# Reshaping a minibinder against sirohydrochlorin cobaltochelatase

The surface that this binder covers on sirohydrochlorin cobaltochelatase from Acidobacteriota spans a helix, a neighboring strand and nearby loops. It mixes nonpolar side chains and exposed backbone with basic residues on the helix and acidic ones beyond the strand.

Target sequence: MSVKTAIIVFAHGSSVESANEAVRSVTAAVAQSGGFGLVETAFLELASPDLPEAVARVAGKGAVHVIVAPYFLTLGIHLQRDLPRIIADILRRHPGLRIEVTEPLDGHPALRDIVLDRVKKALEC

The 66-residue minibinder lays its first helix across this surface, with its second helix alongside.

Starting binder sequence: NNLSEAEIQEVRVSLQIARIMARRYQRFLSEPAGAFSAAKRQKFREKRREYREKIEMYEEILAAAQ

Modelled complex:
Amino acid sequence: MSVKTAIIVFAHGSSVESANEAVRSVTAAVAQSGGFGLVETAFLELASPDLPEAVARVAGKGAVHVIVAPYFLTLGIHLQRDLPRIIADILRRHPGLRIEVTEPLDGHPALRDIVLDRVKKALEC
Amino acid sequence: NNLSEAEIQEVRVSLQIARIMARRYQRFLSEPAGAFSAAKRQKFREKRREYREKIEMYEEILAAAQ
Repeated sequence: MSVKTAIIVFAHGSSVESANEAVRSVTAAVAQSGGFGLVETAFLELASPDLPEAVARVAGKGAVHVIVAPYFLTLGIHLQRDLPRIIADILRRHPGLRIEVTEPLDGHPALRDIVLDRVKKALEC
Repeated sequence: NNLSEAEIQEVRVSLQIARIMARRYQRFLSEPAGAFSAAKRQKFREKRREYREKIEMYEEILAAAQ
């Protein structure tokens, strides 16, 4: 019995399209490096797909478990309120689907390492 | 305790988020004593307690929905 898990990288969305493309590039890298066959990028606003559409796509491809990875530094008060409601609405349309949310980016030691790398490169110039 | 399946799932996601936020404030409070002012550390303790209380509430709701 196989469990089909999909990964959704979930970002705010931007009117600056290159910012949205950068998130899609992260999703592609996650898929390739992690060996995930079902991946989507979703946006809260200003870009498509939104989270309901992204979930519908992966569920239509057989996902029974969805992991939402917030591509945010933190979960702000509006998202803390809205994300449970959005997910509950999705689950009404997809009975039997399981959705979980990971921690956002803040607090991960890789962020310190990224900032240090950028600083060291600037100091070399 | 007649929550729909969707309402149960909303509470489960809210619980996940409350746990995420409680861990965030725990991380701040685990920094060395000089990292934050006493006033900021007190605010972090208040926020951690707030999220821990939410966790307890959501856990009780889910347990009652069994």

Every structure and binding effect described here is computed rather than measured. Each trial makes one or more replacements in the current lead, the best design so far, and these are carried forward only if predicted binding improves.

## Trial 1: Val13Leu

Val13, on the binder's first helix, rests against target Pro84 and Ile87. With Val13Leu engineered into the starting design, the target is predicted to find it a looser partner.

Leucine keeps those contacts and reaches target Val101, but binder Ile20 loses touch with target Leu75. The larger side chain may nudge the helix out of position. Valine stays.

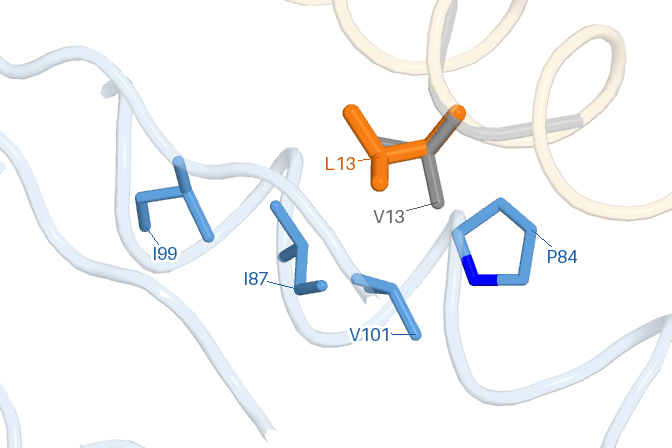
Val13Leu, with the old side chain in gray, the new one in orange, and target Pro84, Ile87, Ile99 and Val101 in blue. In every panel, a dashed line is a polar contact in that particular model; some don't hold up in repeat predictions, and the text doesn't count them.

## Trial 2: Glu7Asp/Ile20Phe

On the same helix, Glu7 has no lasting contact with the target, while Ile20 lies against target Leu75 and Glu103. Placed in the current lead, Glu7Asp/Ile20Phe shifts predicted binding favorably.

Phe20 lies along target Val101, Thr102 and Glu103, and binder Ser14 now meets target Pro84. Asp7 finds no stable partner here, so the broad aromatic ring is the likelier contributor, although neither replacement is tested alone. Both are carried forward.

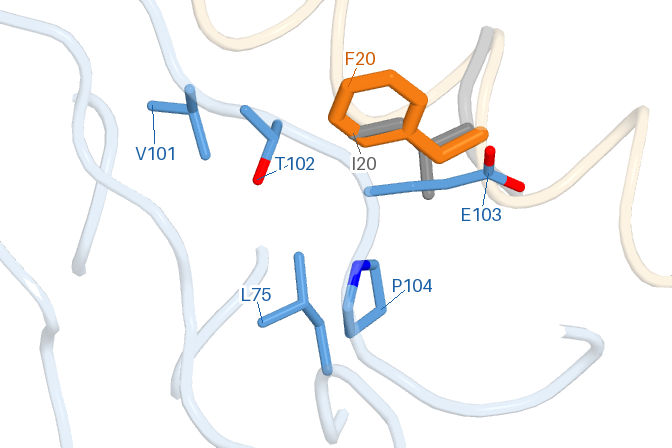
Ile20Phe beside target Leu75 and the stretch from Val101 to Pro104.

## Trial 3: Tyr51Leu

Tyr51 reaches from the binder's second helix to touch target Gln80 and hydrogen-bond with it. Versus the current lead, Tyr51Leu is predicted to bind worse.

Leucine makes no sustained contact, probably because it is shorter and has no hydroxyl to offer the glutamine. Tyrosine stays.

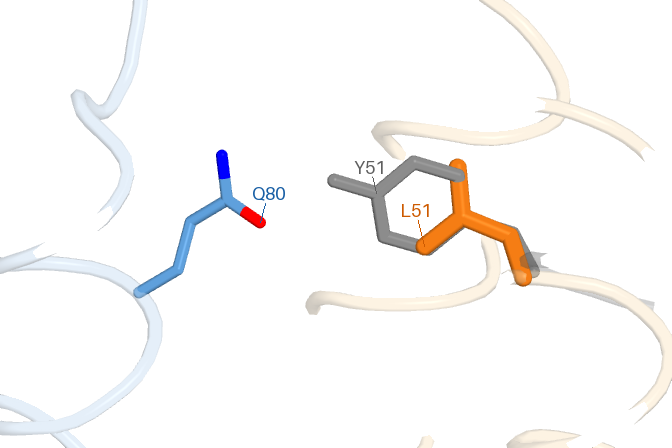
Tyr51Leu beside target Gln80.

## Trial 4: Gln16Thr

Binder Gln16, midway along the first helix, hydrogen-bonds to the target strand's backbone at Val101. Against the current lead, Gln16Thr is expected to lose on binding.

Threonine only grazes Val101, and binder Arg27 loses its backbone hydrogen bond to target Asp106. Although polar, threonine seems too short to reach the strand's backbone. Glutamine stays.

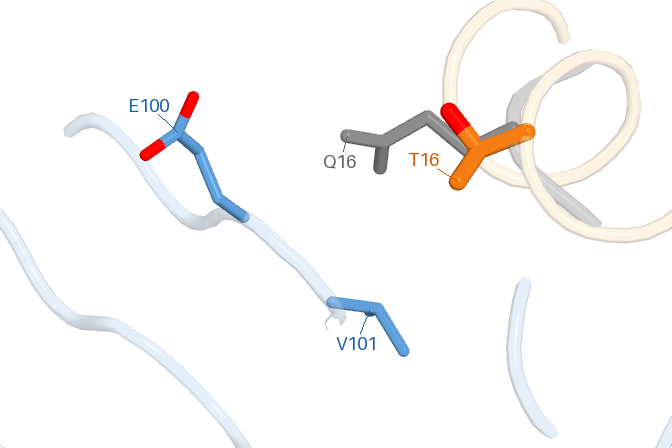
Gln16Thr near target Glu100 and Val101.

## Trial 5: Met21His/Tyr51His

Binder Met21 and Tyr51 approach target Gln80 from different helices, with the tyrosine supplying a hydrogen bond. For Met21His/Tyr51His, computed affinity falls far below that of the current lead.

His21 hydrogen-bonds to target Gln80 and the Leu75 backbone, but His51 scarcely reaches Gln80. Binder Phe20 trades target Val101 for Pro104, and binder Arg27 loses its polar links to target Glu103 and Asp106. The new hydrogen bonds apparently cannot offset the disruption, though the blame cannot be divided between the replacements. Neither is kept.

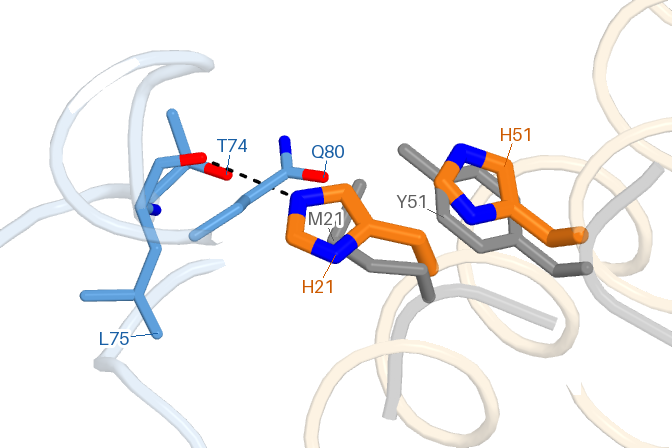
Met21His/Tyr51His with target Thr74, Leu75 and Gln80.

## Trial 6: Arg12Val

In the current lead, binder Arg12 hydrogen-bonds to the backbone of target Ile99. If Arg12Val is built in, the target is expected to find the binder an essentially unchanged partner.

Valine has no persistent contact with the target. The lost bond may be worth little, since holding a flexible arginine in place and displacing water both carry a cost. Arg12 remains.

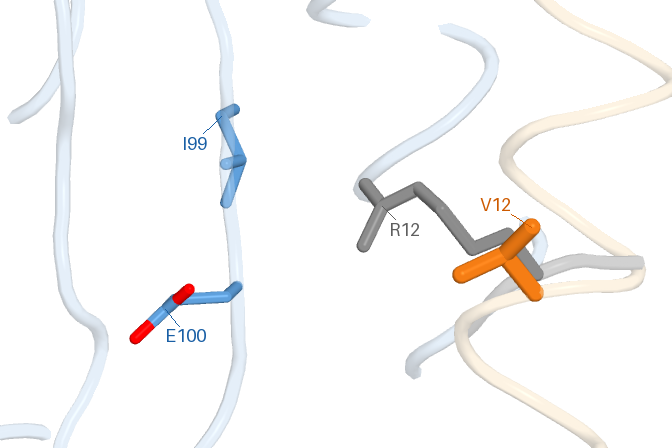
Arg12Val near target Ile99 and Glu100.

## Trial 7: Gln9Met

Gln9, early in the binder's first helix, leans on target Leu91. Introduced into the current lead, Gln9Met moves modelled binding in a favorable direction.

Methionine touches target Ile87, Leu91 and Ile99, while binder Glu5 gains contact with Leu91 and a hydrogen bond to the target's Gly96 backbone. A flexible nonpolar chain probably suits this greasy patch between helix and strand better than an amide does. Met9 joins the current lead.

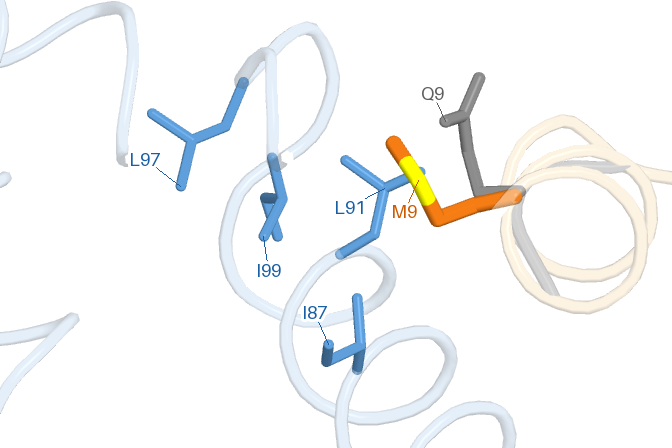
Gln9Met among target Ile87, Leu91, Leu97 and Ile99.

## Trial 8: Val13Leu

Binder Val13 still touches target Pro84 and Ile87, now in a design carrying Asp7, Met9 and Phe20. Compared with this lead, Val13Leu binds worse in the prediction.

Leucine again adds target Val101, but binder Met9 loses target Ile87, and binder Glu5 loses its new contacts. In both backgrounds, extra bulk here appears to unseat other parts of the helix. Valine stays.

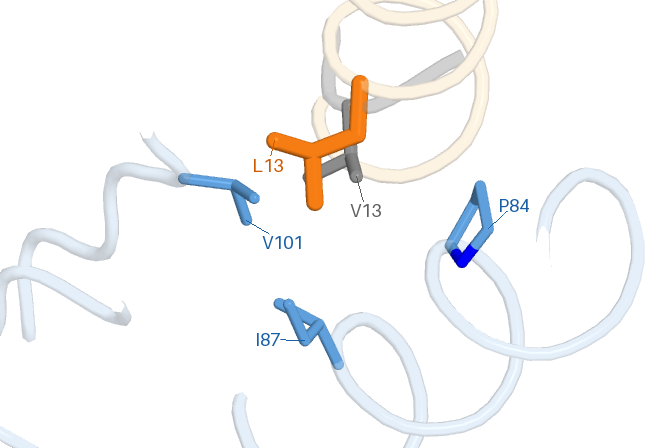
Val13Leu against target Pro84, Ile87 and Val101.

## Trial 9: Ile17Thr/Arg24Tyr

Binder Ile17 nestles among target Leu75, Gln80 and Pro84, and binder Arg24 forms a salt bridge with target Asp106. Against the current lead, Ile17Thr/Arg24Tyr is predicted to lose heavily on binding.

The variant cannot be placed reliably on the target, so its contacts are unknown. Reducing nonpolar surface while removing a charge pair is a plausible cause. Both replacements are dropped.

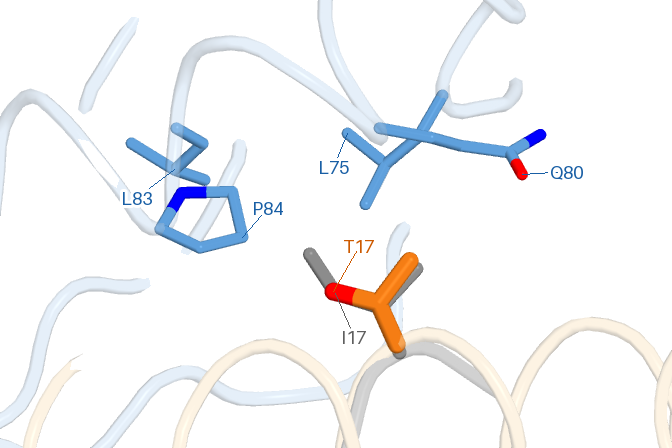
Ile17Thr, laid onto the earlier design's pose, with target Leu75, Gln80, Leu83 and Pro84.

## Trial 10: Ala6Lys/Glu10Lys

Binder Ala6 touches Ala88 and Arg92 on the target helix. Binder Glu10 lies against target Pro84, Arg85 and Ala88, forming a salt bridge with Arg85. With Ala6Lys/Glu10Lys, predicted affinity drops sharply relative to the current lead.

Lys6 pairs with target Asp89, but the bridge to Arg85 disappears, as does one that binder Asp7 now makes with target Arg92 in the lead. Binder Glu5 also loses its contacts. Added positive charge near these arginines is probably unfavorable, though the lysines are not tested separately. Neither is kept.

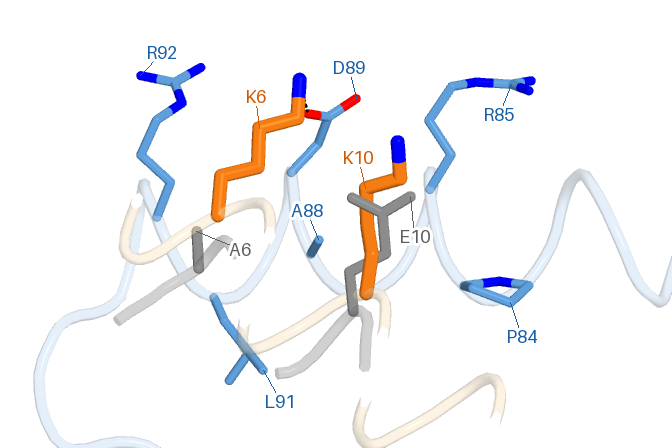
Ala6Lys/Glu10Lys facing target Pro84, Arg85, Ala88, Asp89, Leu91 and Arg92.

## Trial 11: Ile17Leu

This replacement swaps binder Ile17, which touches target Leu75, Gln80 and Pro84, for its isomer. With Ile17Leu installed, the target is expected to find the binder a looser partner.

Leucine meets the same residues, but binder Phe20 shifts its contacts, binder Met9 loses target Ile99, and binder Arg27 loses its salt bridge. The side chain's branching may therefore affect how the whole helix sits. Isoleucine stays.

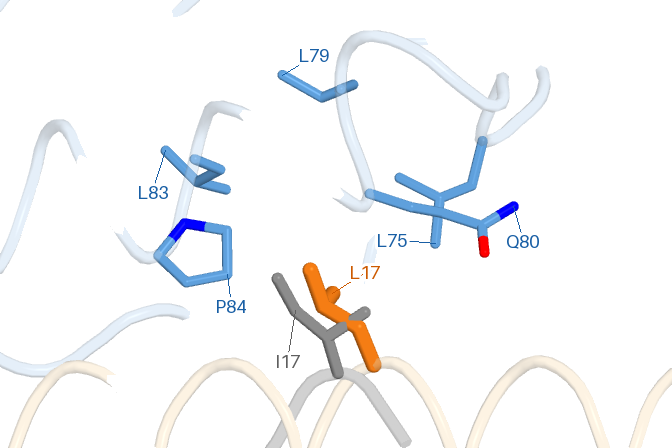
Ile17Leu among target Leu75, Leu79, Gln80, Leu83 and Pro84.

## Trial 12: Phe20Met

Binder Phe20 covers the target from Val101 to Pro104. Placed in the current lead, Phe20Met causes a large unfavorable shift in predicted binding.

Methionine retains only Thr102 and Glu103, and binder Glu5, Met9 and Arg27 also lose interactions. A flat, rigid ring probably covers this stretch better than a slender, flexible chain. Phenylalanine stays.

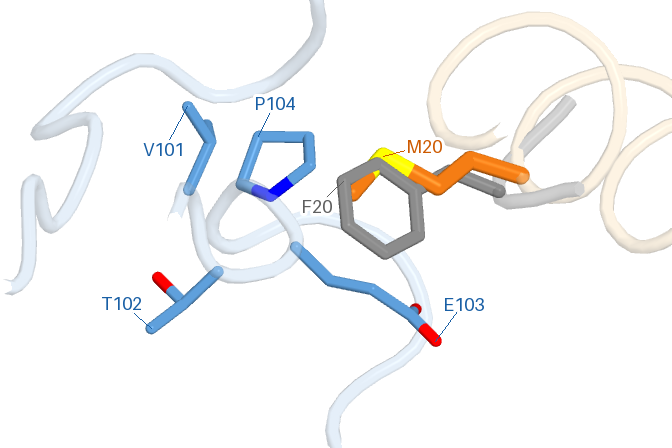
Phe20Met along target Val101, Thr102, Glu103 and Pro104.

## Trial 13: Met21Trp

Binder Met21 rests on target Gln80. Versus the current lead, Met21Trp is predicted to bind far worse.

Tryptophan still touches Gln80, and binder Arg24 gains a hydrogen bond to target Thr74, among other additions. However, binder Phe20 loses target Thr102 and binder Arg27 loses its polar links. The bulky ring may displace the helix, but these mixed changes do not explain so large a loss. Methionine stays.

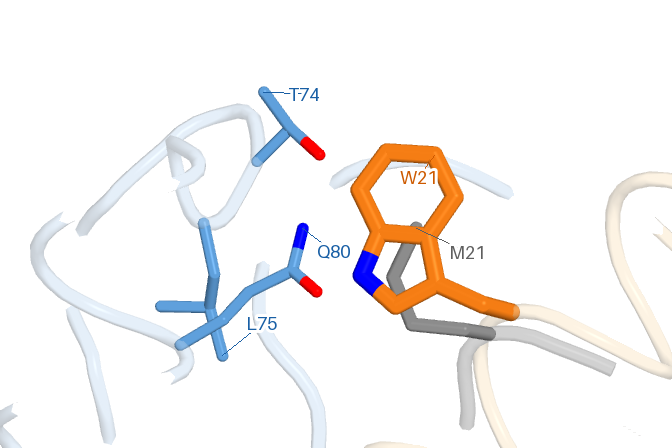
Met21Trp beside target Thr74, Leu75 and Gln80.

## Trial 14: Arg27His

Arg27, late in the binder's first helix, forms a salt bridge with target Glu103, hydrogen-bonds to the Asp106 backbone and touches Gly107. Against the current lead, Arg27His is expected to win on binding.

His27 has no lasting target contact, so its own interactions do not explain the gain. Elsewhere, binder Val13, Phe20 and Tyr51 gain packing against target Val101, Asp106 and Gln80, respectively, while contacts with target Gly96 and Thr102 lapse. Releasing this end may let the rest of the helix settle better. His27 is carried forward.

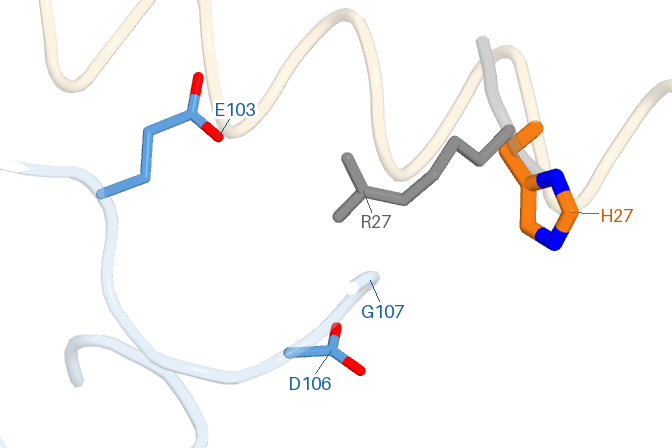
Arg27His near target Glu103, Asp106 and Gly107.

## Trial 15: Arg24Tyr

Binder Arg24 lies against target Asp106 and pairs with its charge. With Arg24Tyr alone, modelled affinity is greatly decreased relative to the current lead.

Tyrosine touches and hydrogen-bonds to Asp106, while binder Phe20 loses contact with that residue. A neutral hydroxyl seems a poor substitute for a positive charge here, which may also account for some of the loss in trial 9. Arginine stays.

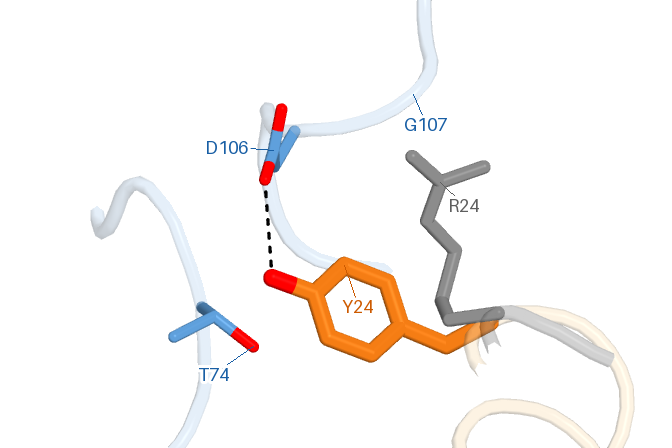
Arg24Tyr with target Thr74, Asp106 and Gly107.

## Trial 16: Ile17Ala

Binder Ile17 occupies the space between target Leu75, Gln80 and Pro84. If Ile17Ala is engineered in, the target is predicted to find the binder a looser partner.

Alanine merely brushes Leu75, probably leaving unfilled the space that isoleucine occupies. Isoleucine stays.

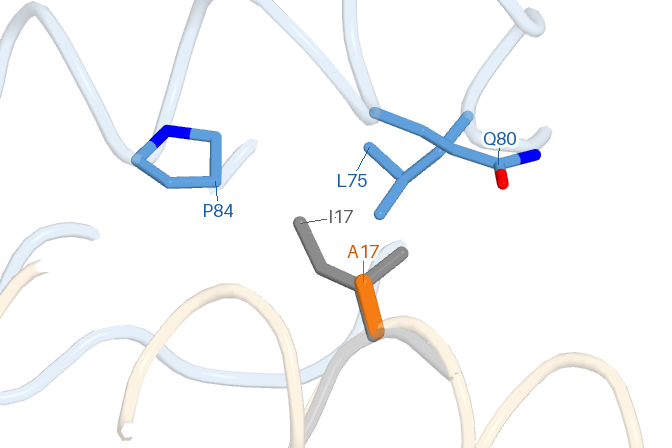
Ile17Ala facing target Leu75, Gln80 and Pro84.

## The resulting design: Glu7Asp/Gln9Met/Ile20Phe/Arg27His

The best design overall is the lead from trial 14. It is predicted to bind far better than the starting design, and its interface is modelled with confidence.

Final binder sequence: NNLSEADIMEVRVSLQIARFMARRYQHFLSEPAGAFSAAKRQKFREKRREYREKIEMYEEILAAAQ

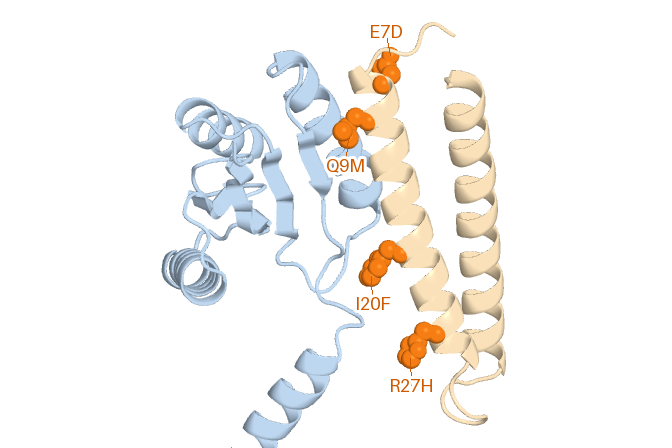
The final complex, with the target in pale blue, the binder in pale orange and the side chains changed by Glu7Asp/Gln9Met/Ile20Phe/Arg27His as orange spheres.

## What this target wants from a binder

The predictions favor a helix with a closely fitted nonpolar face: methionine at binder position 9 against target Ile87 and Leu91, compact valine at 13, isoleucine at 17, and phenylalanine at 20 over target Glu103 and Pro104. Beside that face, they favor polar side chains with enough reach, namely Gln16 for the target's Val101 backbone and Tyr51 for target Gln80.

The favored charges complement the target's. Binder Asp7 and Glu10 face target Arg92 and Arg85, while binder Arg23 and Arg24 face target Glu103 and Asp106, although only Arg24 among these is tested alone. Not every polar contact needs preserving: position 12 tolerates valine, and position 27 fares better with histidine than with a well-connected arginine.

The predictions argue against leucine at 13, leucine or alanine at 17, methionine at 20, tryptophan at 21, shorter side chains at 16 or 51, paired lysines at 6 and 10, and tyrosine at 24. Several of these gain contacts in one place while losing them in another, so judge each replacement across the whole interface.